Swapping residues in a nanobody against a bacterial Tox-ART-HYD1 domain-containing protein

Target sequence: MDPLGLTTGGCGVTKSNKNILYHYTDDDGLAGILKSKEMRPSLKANNPKDARYGDGQYFTDIIPGTKTNAQLSRKFIRIPFLGDKFKNYIAVDVTGLDVVKGRDGVFVILNDGNLNINGRVVGFGVNE

Starting nanobody: QVQLVESGGGLVQAGDSLRLSCAASGLTSNDYDLGWFRQAPGREREFVASIDDDGESDYGTDSVKGRFAISRDNAKNTMYLQMNSLKPEDTAVYYCAAYAERLSKKDYYYWGQGTQVTVSS

Predicted complex (target, then binder):
């Protein structure tokens, strides 16, 4: 499958679905994910504000550069003063994974363990 | 111009209470979030508590949640931090902070100059 939603290079093709979602994190989080190729779950037992819609891996459709770190922090945890938690992004192809919408702009893959994203990272960087 | 002025700090003994105040001026609406941070010597600045424009509060750690309470009085443009059962580890300079999303295409944070809280054992 073409990760950008193009199914073939030929004539007559229709744009296929692509499902790119973003995970925002701090410097340590980005470095850890890139090294392991796994995302640890947000757990209600650890941080209830990080897991409002269940234990699992959290994503958004908010494109990097369209909201500030403080705006993301306010949207996701209601504390705009913790923007450093959202300073980096990882763009992940979640095609074929069971993604559940929690609320507008908030999606989760329900999971009590790590999510393997090897081969699914399509980009990463600083939110700017 | 936005100004934040902290007051209510001081020297107390373990187990005592203090109430910090933060007077905010220059914010033209109540549509802003307020918060408290603290910084102990040799440590990085640490989030303590916040309260949004709807009055919803959040706290940095479990030990703070059980002992500290944030509140705001929008008529006076003043935020409070009630600190109970103080411990020596609460010793720090406490800073008032504000965030006004409606004014920003960039993050605009405002900071007070700080008030010292010292808790002796």
């Amino acid at each position: 499958m073409d990760p950008l939603g193009l199914t073939t290079g030929g004539c007559g093709v229709t744009k296929s679905n692509k499902n790119i979602l973003y995970h925002y994190t701090d410097d340590d989080g980005l470095a850890g994910i890139l090294k392991s190729k796994e995302m640890r779950p947000s757990l209600k037992a650890n941080n209830p504000k990080d897991a409002r819609y269940g234990d699992g891996q959290y994503f958004t459709d908010i494109i990097p550069g369209t909201k500030t770190n403080a705006q993301l922090s306010r949207k996701f945890i209601r504390i705009p003063f913790l923007g450093d938690k959202f300073k980096n992004y990882i763009a992940v192809d979640v095609t074929g994974l069971d993604v559940v919408k929690g609320r507008d702009g908030v999606f989760v893959i329900l999971n009590d363990g790590n999510l393997n994203i090897n081969g699914r990272v399509v980009g990463f960087g600083v939110n700017e | 111009q936005v100004q934040l002025v902290e007051s209510g700090g001081g020297l107390v003994q373990a187990g005592d209470s203090l109430r910090l105040s933060c007077a905010a001026s220059g914010l033209t609406s109540n549509d802003y979030d307020l918060g408290w941070f603290r910084q102990a010597p040799g440590r990085e600045r640490e989030f303590v508590a916040s309260i949004d424009d709807d009055g919803e509060s959040d706290y940095g750690t479990d030990s703070v949640k059980g002992r500290f309470a944030i509140s705001r009085d929008n008529a006076k443009n003043t935020m409070y931090l009630q600190m109970n059962s103080l411990k020596p580890e609460d010793t720090a300079v406490y800073y008032c902070a504000a965030y006004a999303e409606r004014l920003s295409k960039k993050d605009y944070y405002y900071w007070g100059q700080g008030t010292q809280v010292t808790v002796s054992s």

The target site combines helical A70, Q71, R74 and I77 with loop residues T68 and R78 through L82. Initially, binder D33, D53 and E101 form salt bridges with target R74, and binder E56 and D58 with target R78. Binder F37, F47, Y99 and Y109 lie against the target's hydrophobic I79–L82 stretch.

Numbering is sequential along each chain, with no antibody scheme. Every swap is made in the current lead, the best binder so far. All structures and binding effects here are computed, not measured, and may be mistaken.

1. Is the D52G, D107Q, Y109W variant predicted to retain less affinity than the starting design? Yes, far less. Binder D52 has no steady contact, but in CDR3, D107 hydrogen-bonds to target T68 and the A70 backbone, while Y109 bonds to the target's P80 backbone and rests on F81. The variant has no reliable pose, so no single swap can be blamed.

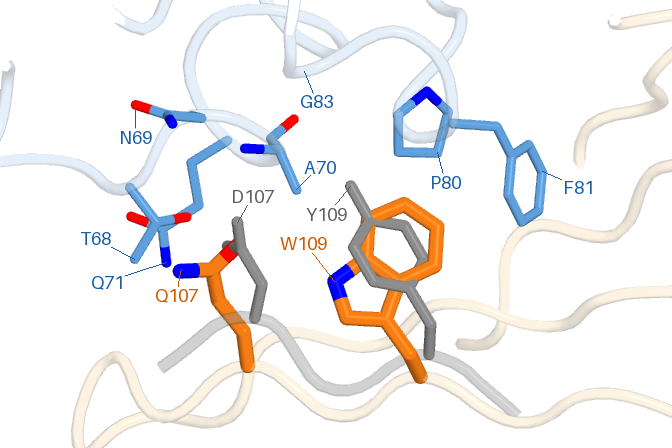
D107Q and Y109W overlaid on the earlier pose near target T68, A70, P80 and F81, with old side chains gray, new ones orange and target residues blue. The close-ups each come from a single predicted structure, whose polar contacts are dashed; the description keeps to bonds found in a majority of the models.

2. What's the predicted binding verdict on A100Y with E101V? Favorable: stronger binding, and this becomes the current lead. CDR3 position 100 makes no steady contact either way. V101 trades glutamate's salt bridge with target R74 and contact with Q71 for packing against R74. Binder S104 gains a backbone hydrogen bond to target Q71, while binder D33 leaves target F81. Valine may suit arginine's nonpolar stem, though neither swap is tested alone.

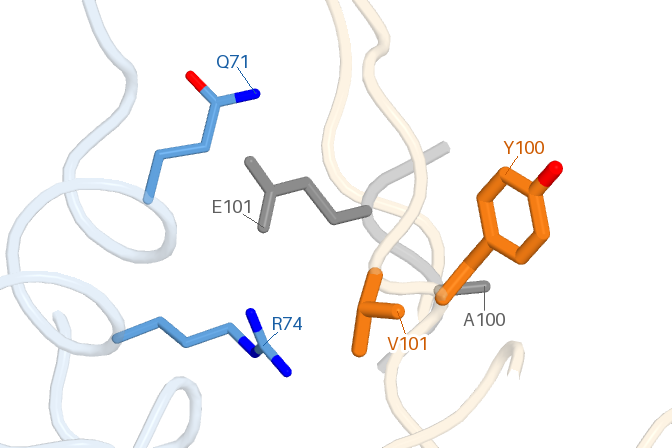
E101V and A100Y with target Q71 and R74.

3. Does the K105G variant bind less or more avidly than the current lead in the model? Much less avidly. CDR3's K105 only grazes target T68, and glycine only grazes Q71. However, the V101 and S104 contacts just gained disappear, despite added packing by binder D33 and Y109. Glycine's flexibility may unsettle the loop.

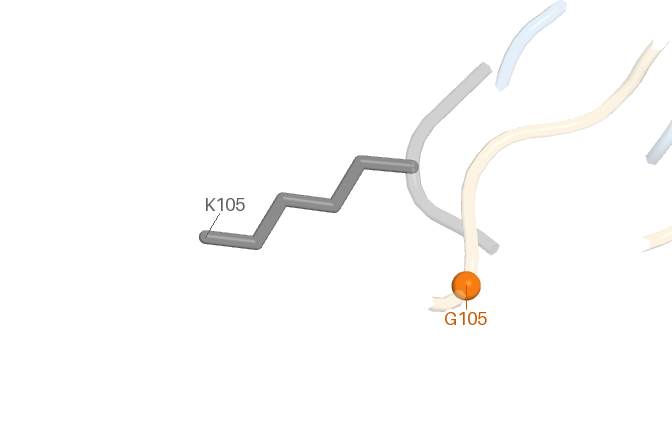
K105G, with the old binder overlaid on the new pose and no target residue close enough to draw.

4. What would you expect from L103S? Expect roughly unchanged binding, so the current lead stays. CDR3's L103 has no steady contact. Serine makes a backbone hydrogen bond to target Q71, but binder S104 loses its own, so the exchange probably cancels out.

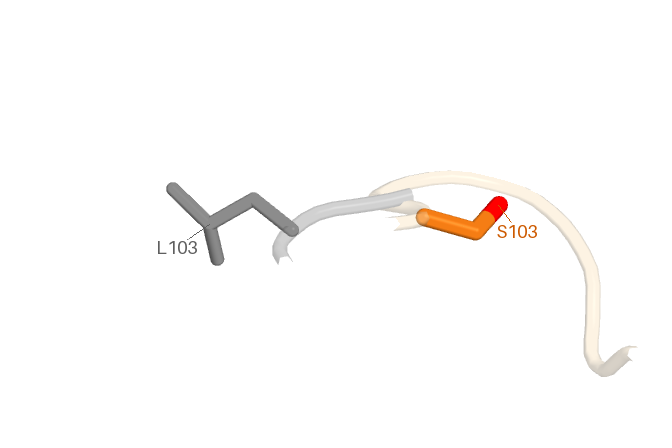
L103S, with no target residue close enough to draw.

5. Do D33Q and Y99H help or hurt predicted binding? They hurt badly, leaving no dependable pose. D33, in CDR1, pairs with target R74 and touches P80, while CDR3's Y99 spans target A70, R74, P80 and F81. Losing the charge, shrinking the ring, or both could be responsible.

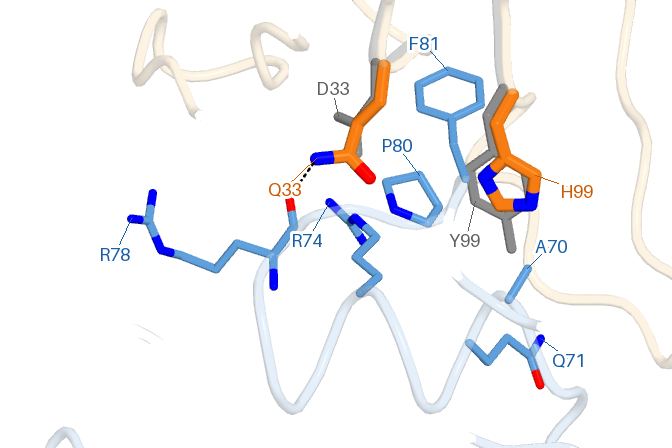
Y99H and D33Q with target A70, R74, P80 and F81.

6. Does the V101Y variant retain less computed affinity than the current lead? Yes, far less. Both side chains lie against target R74, so the contacts don't explain the drop. A large ring may fit this part of CDR3 less well than compact valine.

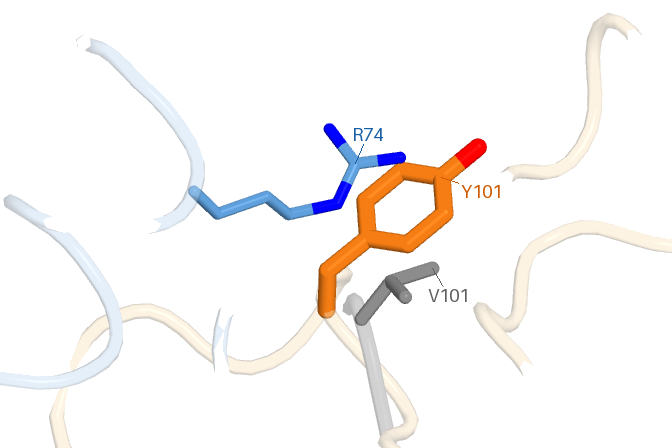
V101Y with target R74.

7. What's the modelled verdict on D33E with D58V? Unfavorable: much weaker binding, with no trustworthy pose. Glutamate keeps the charge that D33 offers target R74 but reaches farther. Valine removes CDR2 D58's salt bridges with target K49 and R78, beside I79. The two effects can't be separated.

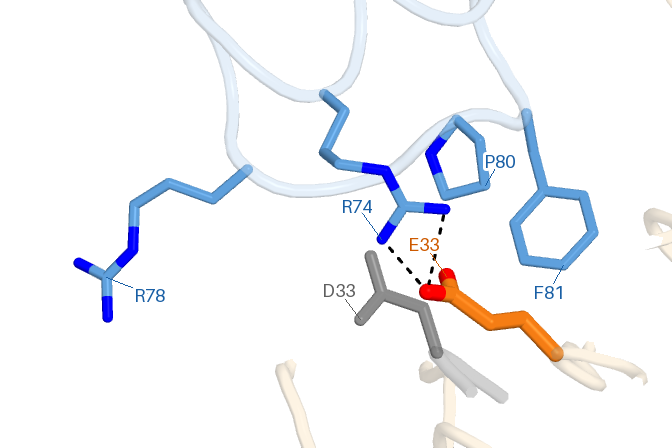
D33E with target R74, R78, P80 and F81.

8. Is the S29I, D58F, Y109E variant predicted to bind less or more avidly? More avidly, and it becomes the current lead. CDR1 position 29 has no steady contact before or after. F58 gives up aspartate's salt bridges and lies against target R78 and I79, while framework F37 gains target L82. E109 loses tyrosine's hydrogen bond to target P80 and only brushes F81. An aromatic ring plausibly suits the arginine stem and isoleucine, but the credit belongs to the set.

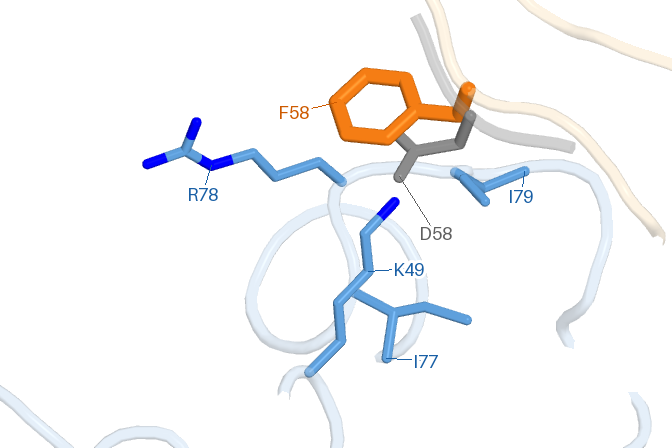
D58F with target K49, I77, R78 and I79.

9. What would you expect if D54R were applied? Expect stronger binding, so this swap is carried forward. Neither residue at this CDR2 position touches the target steadily, leaving the gain unexplained by contacts.

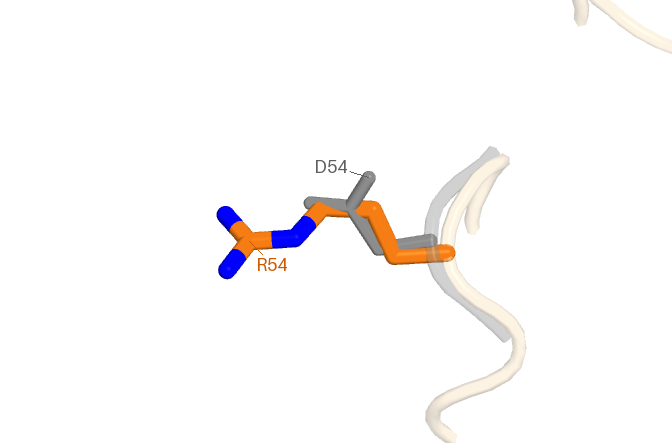
D54R, with no target residue close enough to draw.

10. Do D33G and D107Q help or hurt in the model? They hurt severely, and no reliable pose emerges. Glycine removes the side chain that meets target R74 and P80, while glutamine replaces the aspartate bonded to target T68. Either loss could matter.

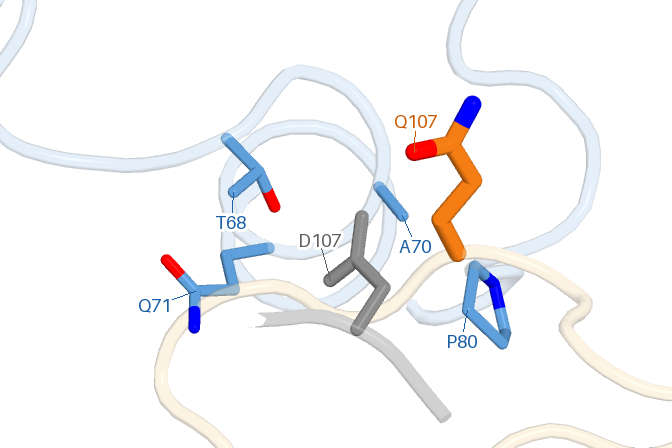
D107Q overlaid on the earlier pose near target T68, A70, Q71 and P80.

11. Is the D33W variant expected to retain less affinity than the current lead? Yes, it retains less. Tryptophan covers target R74, R78 and P80 but cannot form aspartate's salt bridge. Binder D53 also loses its bridge to target R74, and binder Y99 and V101 stop packing there. New R74 contacts from binder L103 and the V101 backbone apparently don't compensate, suggesting that this spot favors a small acid.

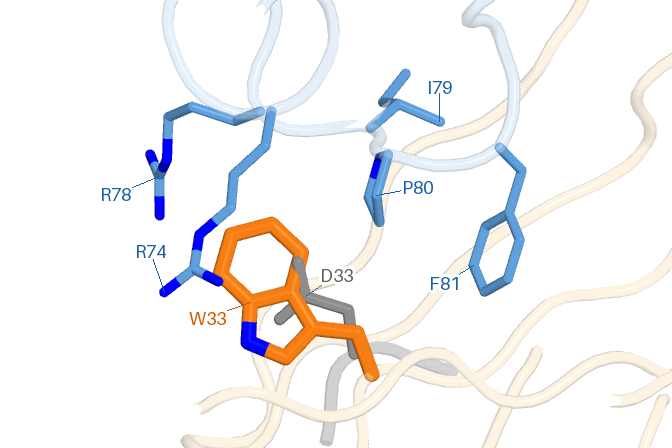
D33W with target R74, R78, P80 and F81.

12. What's the computed verdict on G35F with F58W? Unfavorable: much weaker binding. CDR1's G35 scarcely meets target F81, whereas phenylalanine presses against P80 and F81. W58 keeps target R78 but loses I79. Binder D107, E109 and W111 gain packing, while D33 loses its packing on target R74 and P80, and binder F37 leaves target L82. The added bulk may shift the interface out of register.

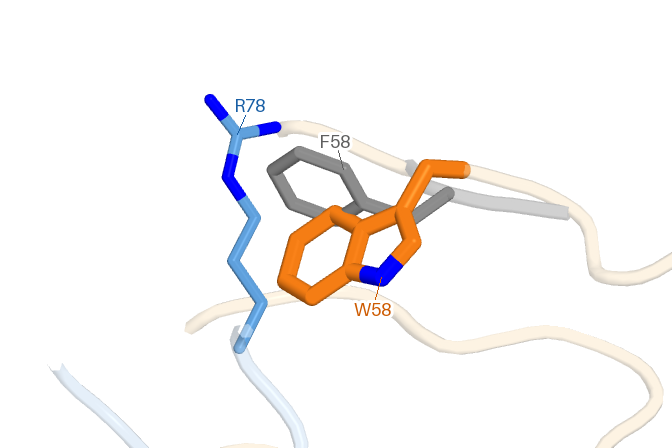
F58W near target R78, with the old binder overlaid on the new pose.

13. Does the E56N, Y99R, D107Y variant bind less or more avidly, by prediction? Far less avidly, with no dependable pose. The swaps remove CDR2 E56's salt bridge to target R78, put a positive charge where Y99 meets target R74 and F81, and replace the aspartate bonded to target T68. Any of these could contribute.

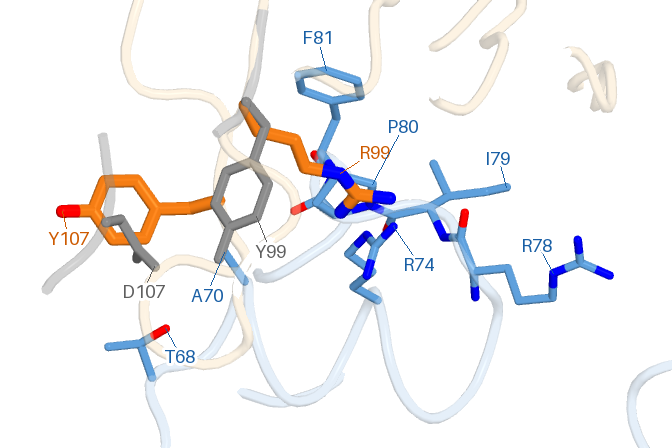
Y99R and D107Y overlaid on the earlier pose near target T68, R74, P80 and F81.

14. What would you expect from Y108H? Expect about the same binding, so the current lead stays. Neither ring at this CDR3 position contacts the target steadily, which may explain the tolerance.

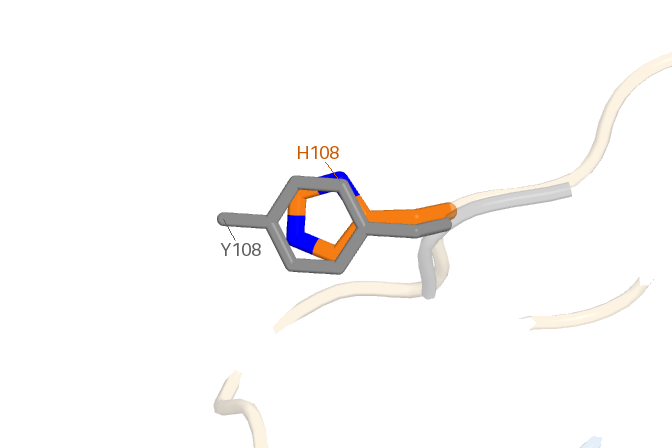
Y108H, with no target residue close enough to draw.

15. Does D107Q alone help or hurt predicted binding? It hurts. Glutamine touches target T68 and Q71 but loses aspartate's hydrogen bond to T68, perhaps because the longer side chain is poorly placed for it. The drop is smaller than in variants 1 and 10, suggesting that their other swaps also contribute.

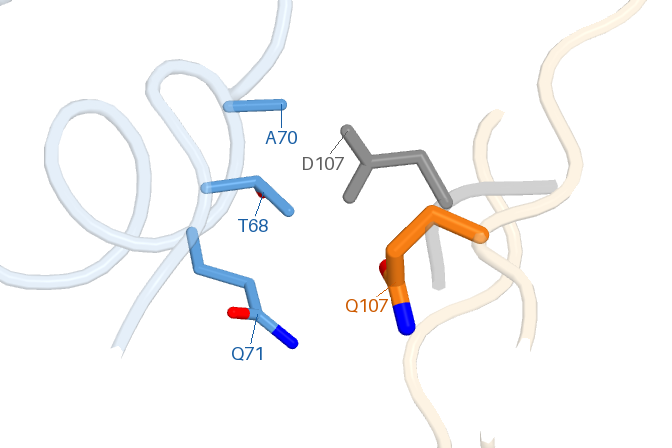
D107Q with target T68, A70 and Q71.

16. Does the L34F, G35W variant retain less modelled affinity than the current lead? Yes, far less, and no credible pose remains. Both original CDR1 residues only skim target F81. As in variant 12, a large ring at position 35 may crowd that residue, though neither variant isolates the effect.

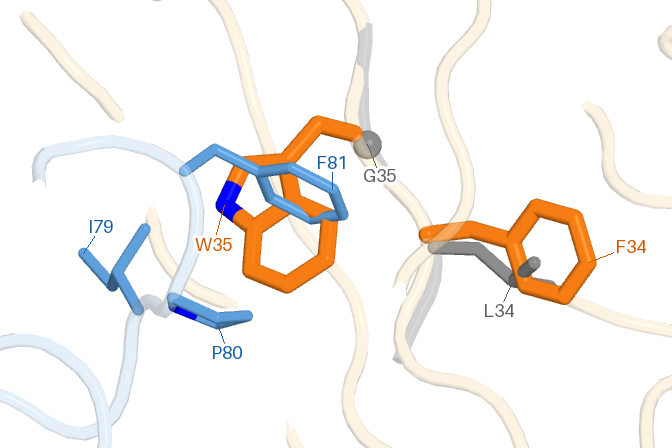
G35W and L34F overlaid on the earlier pose near target I79, P80 and F81.

The best design overall is variant 9, carrying S29I, D54R, D58F, A100Y, E101V and Y109E. It is predicted to bind far better than the start, with a confidently modelled interface.

Final nanobody: QVQLVESGGGLVQAGDSLRLSCAASGLTINDYDLGWFRQAPGREREFVASIDDRGESFYGTDSVKGRFAISRDNAKNTMYLQMNSLKPEDTAVYYCAAYYVRLSKKDYEYWGQGTQVTVSS

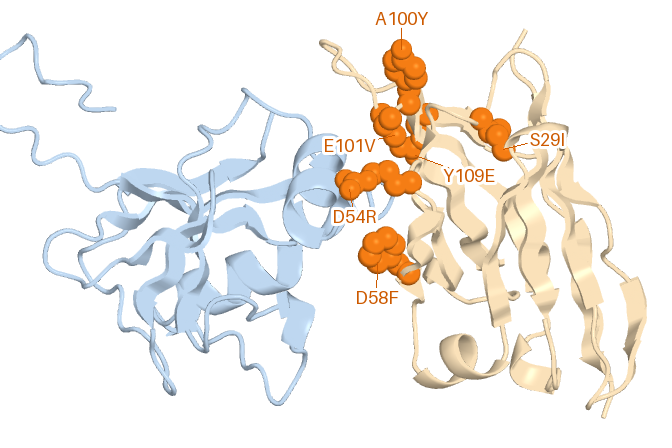
The final complex, with the target pale blue, the binder pale orange and side chains that differ from the start as orange spheres.

What does this target want from a binder? The predictions favor acids around its arginines: binder D33 and D53 at target R74, and binder D52 and E56 at target R78. They favor aromatic cover for the target's I79–L82 stretch from binder F37, F47, F58 and Y99, with small S50 and A97 beside target F81. In CDR3, they favor compact V101 against target R74, the S104 backbone bonded to target Q71, and aspartate at 107 bonded to target T68.

In the binder, the predictions argue against tryptophan at 33, tyrosine at 101, glycine at 105 and glutamine at 107, each tested alone. Replacing Y99 or enlarging G35 also looks risky, though only combined swaps show this.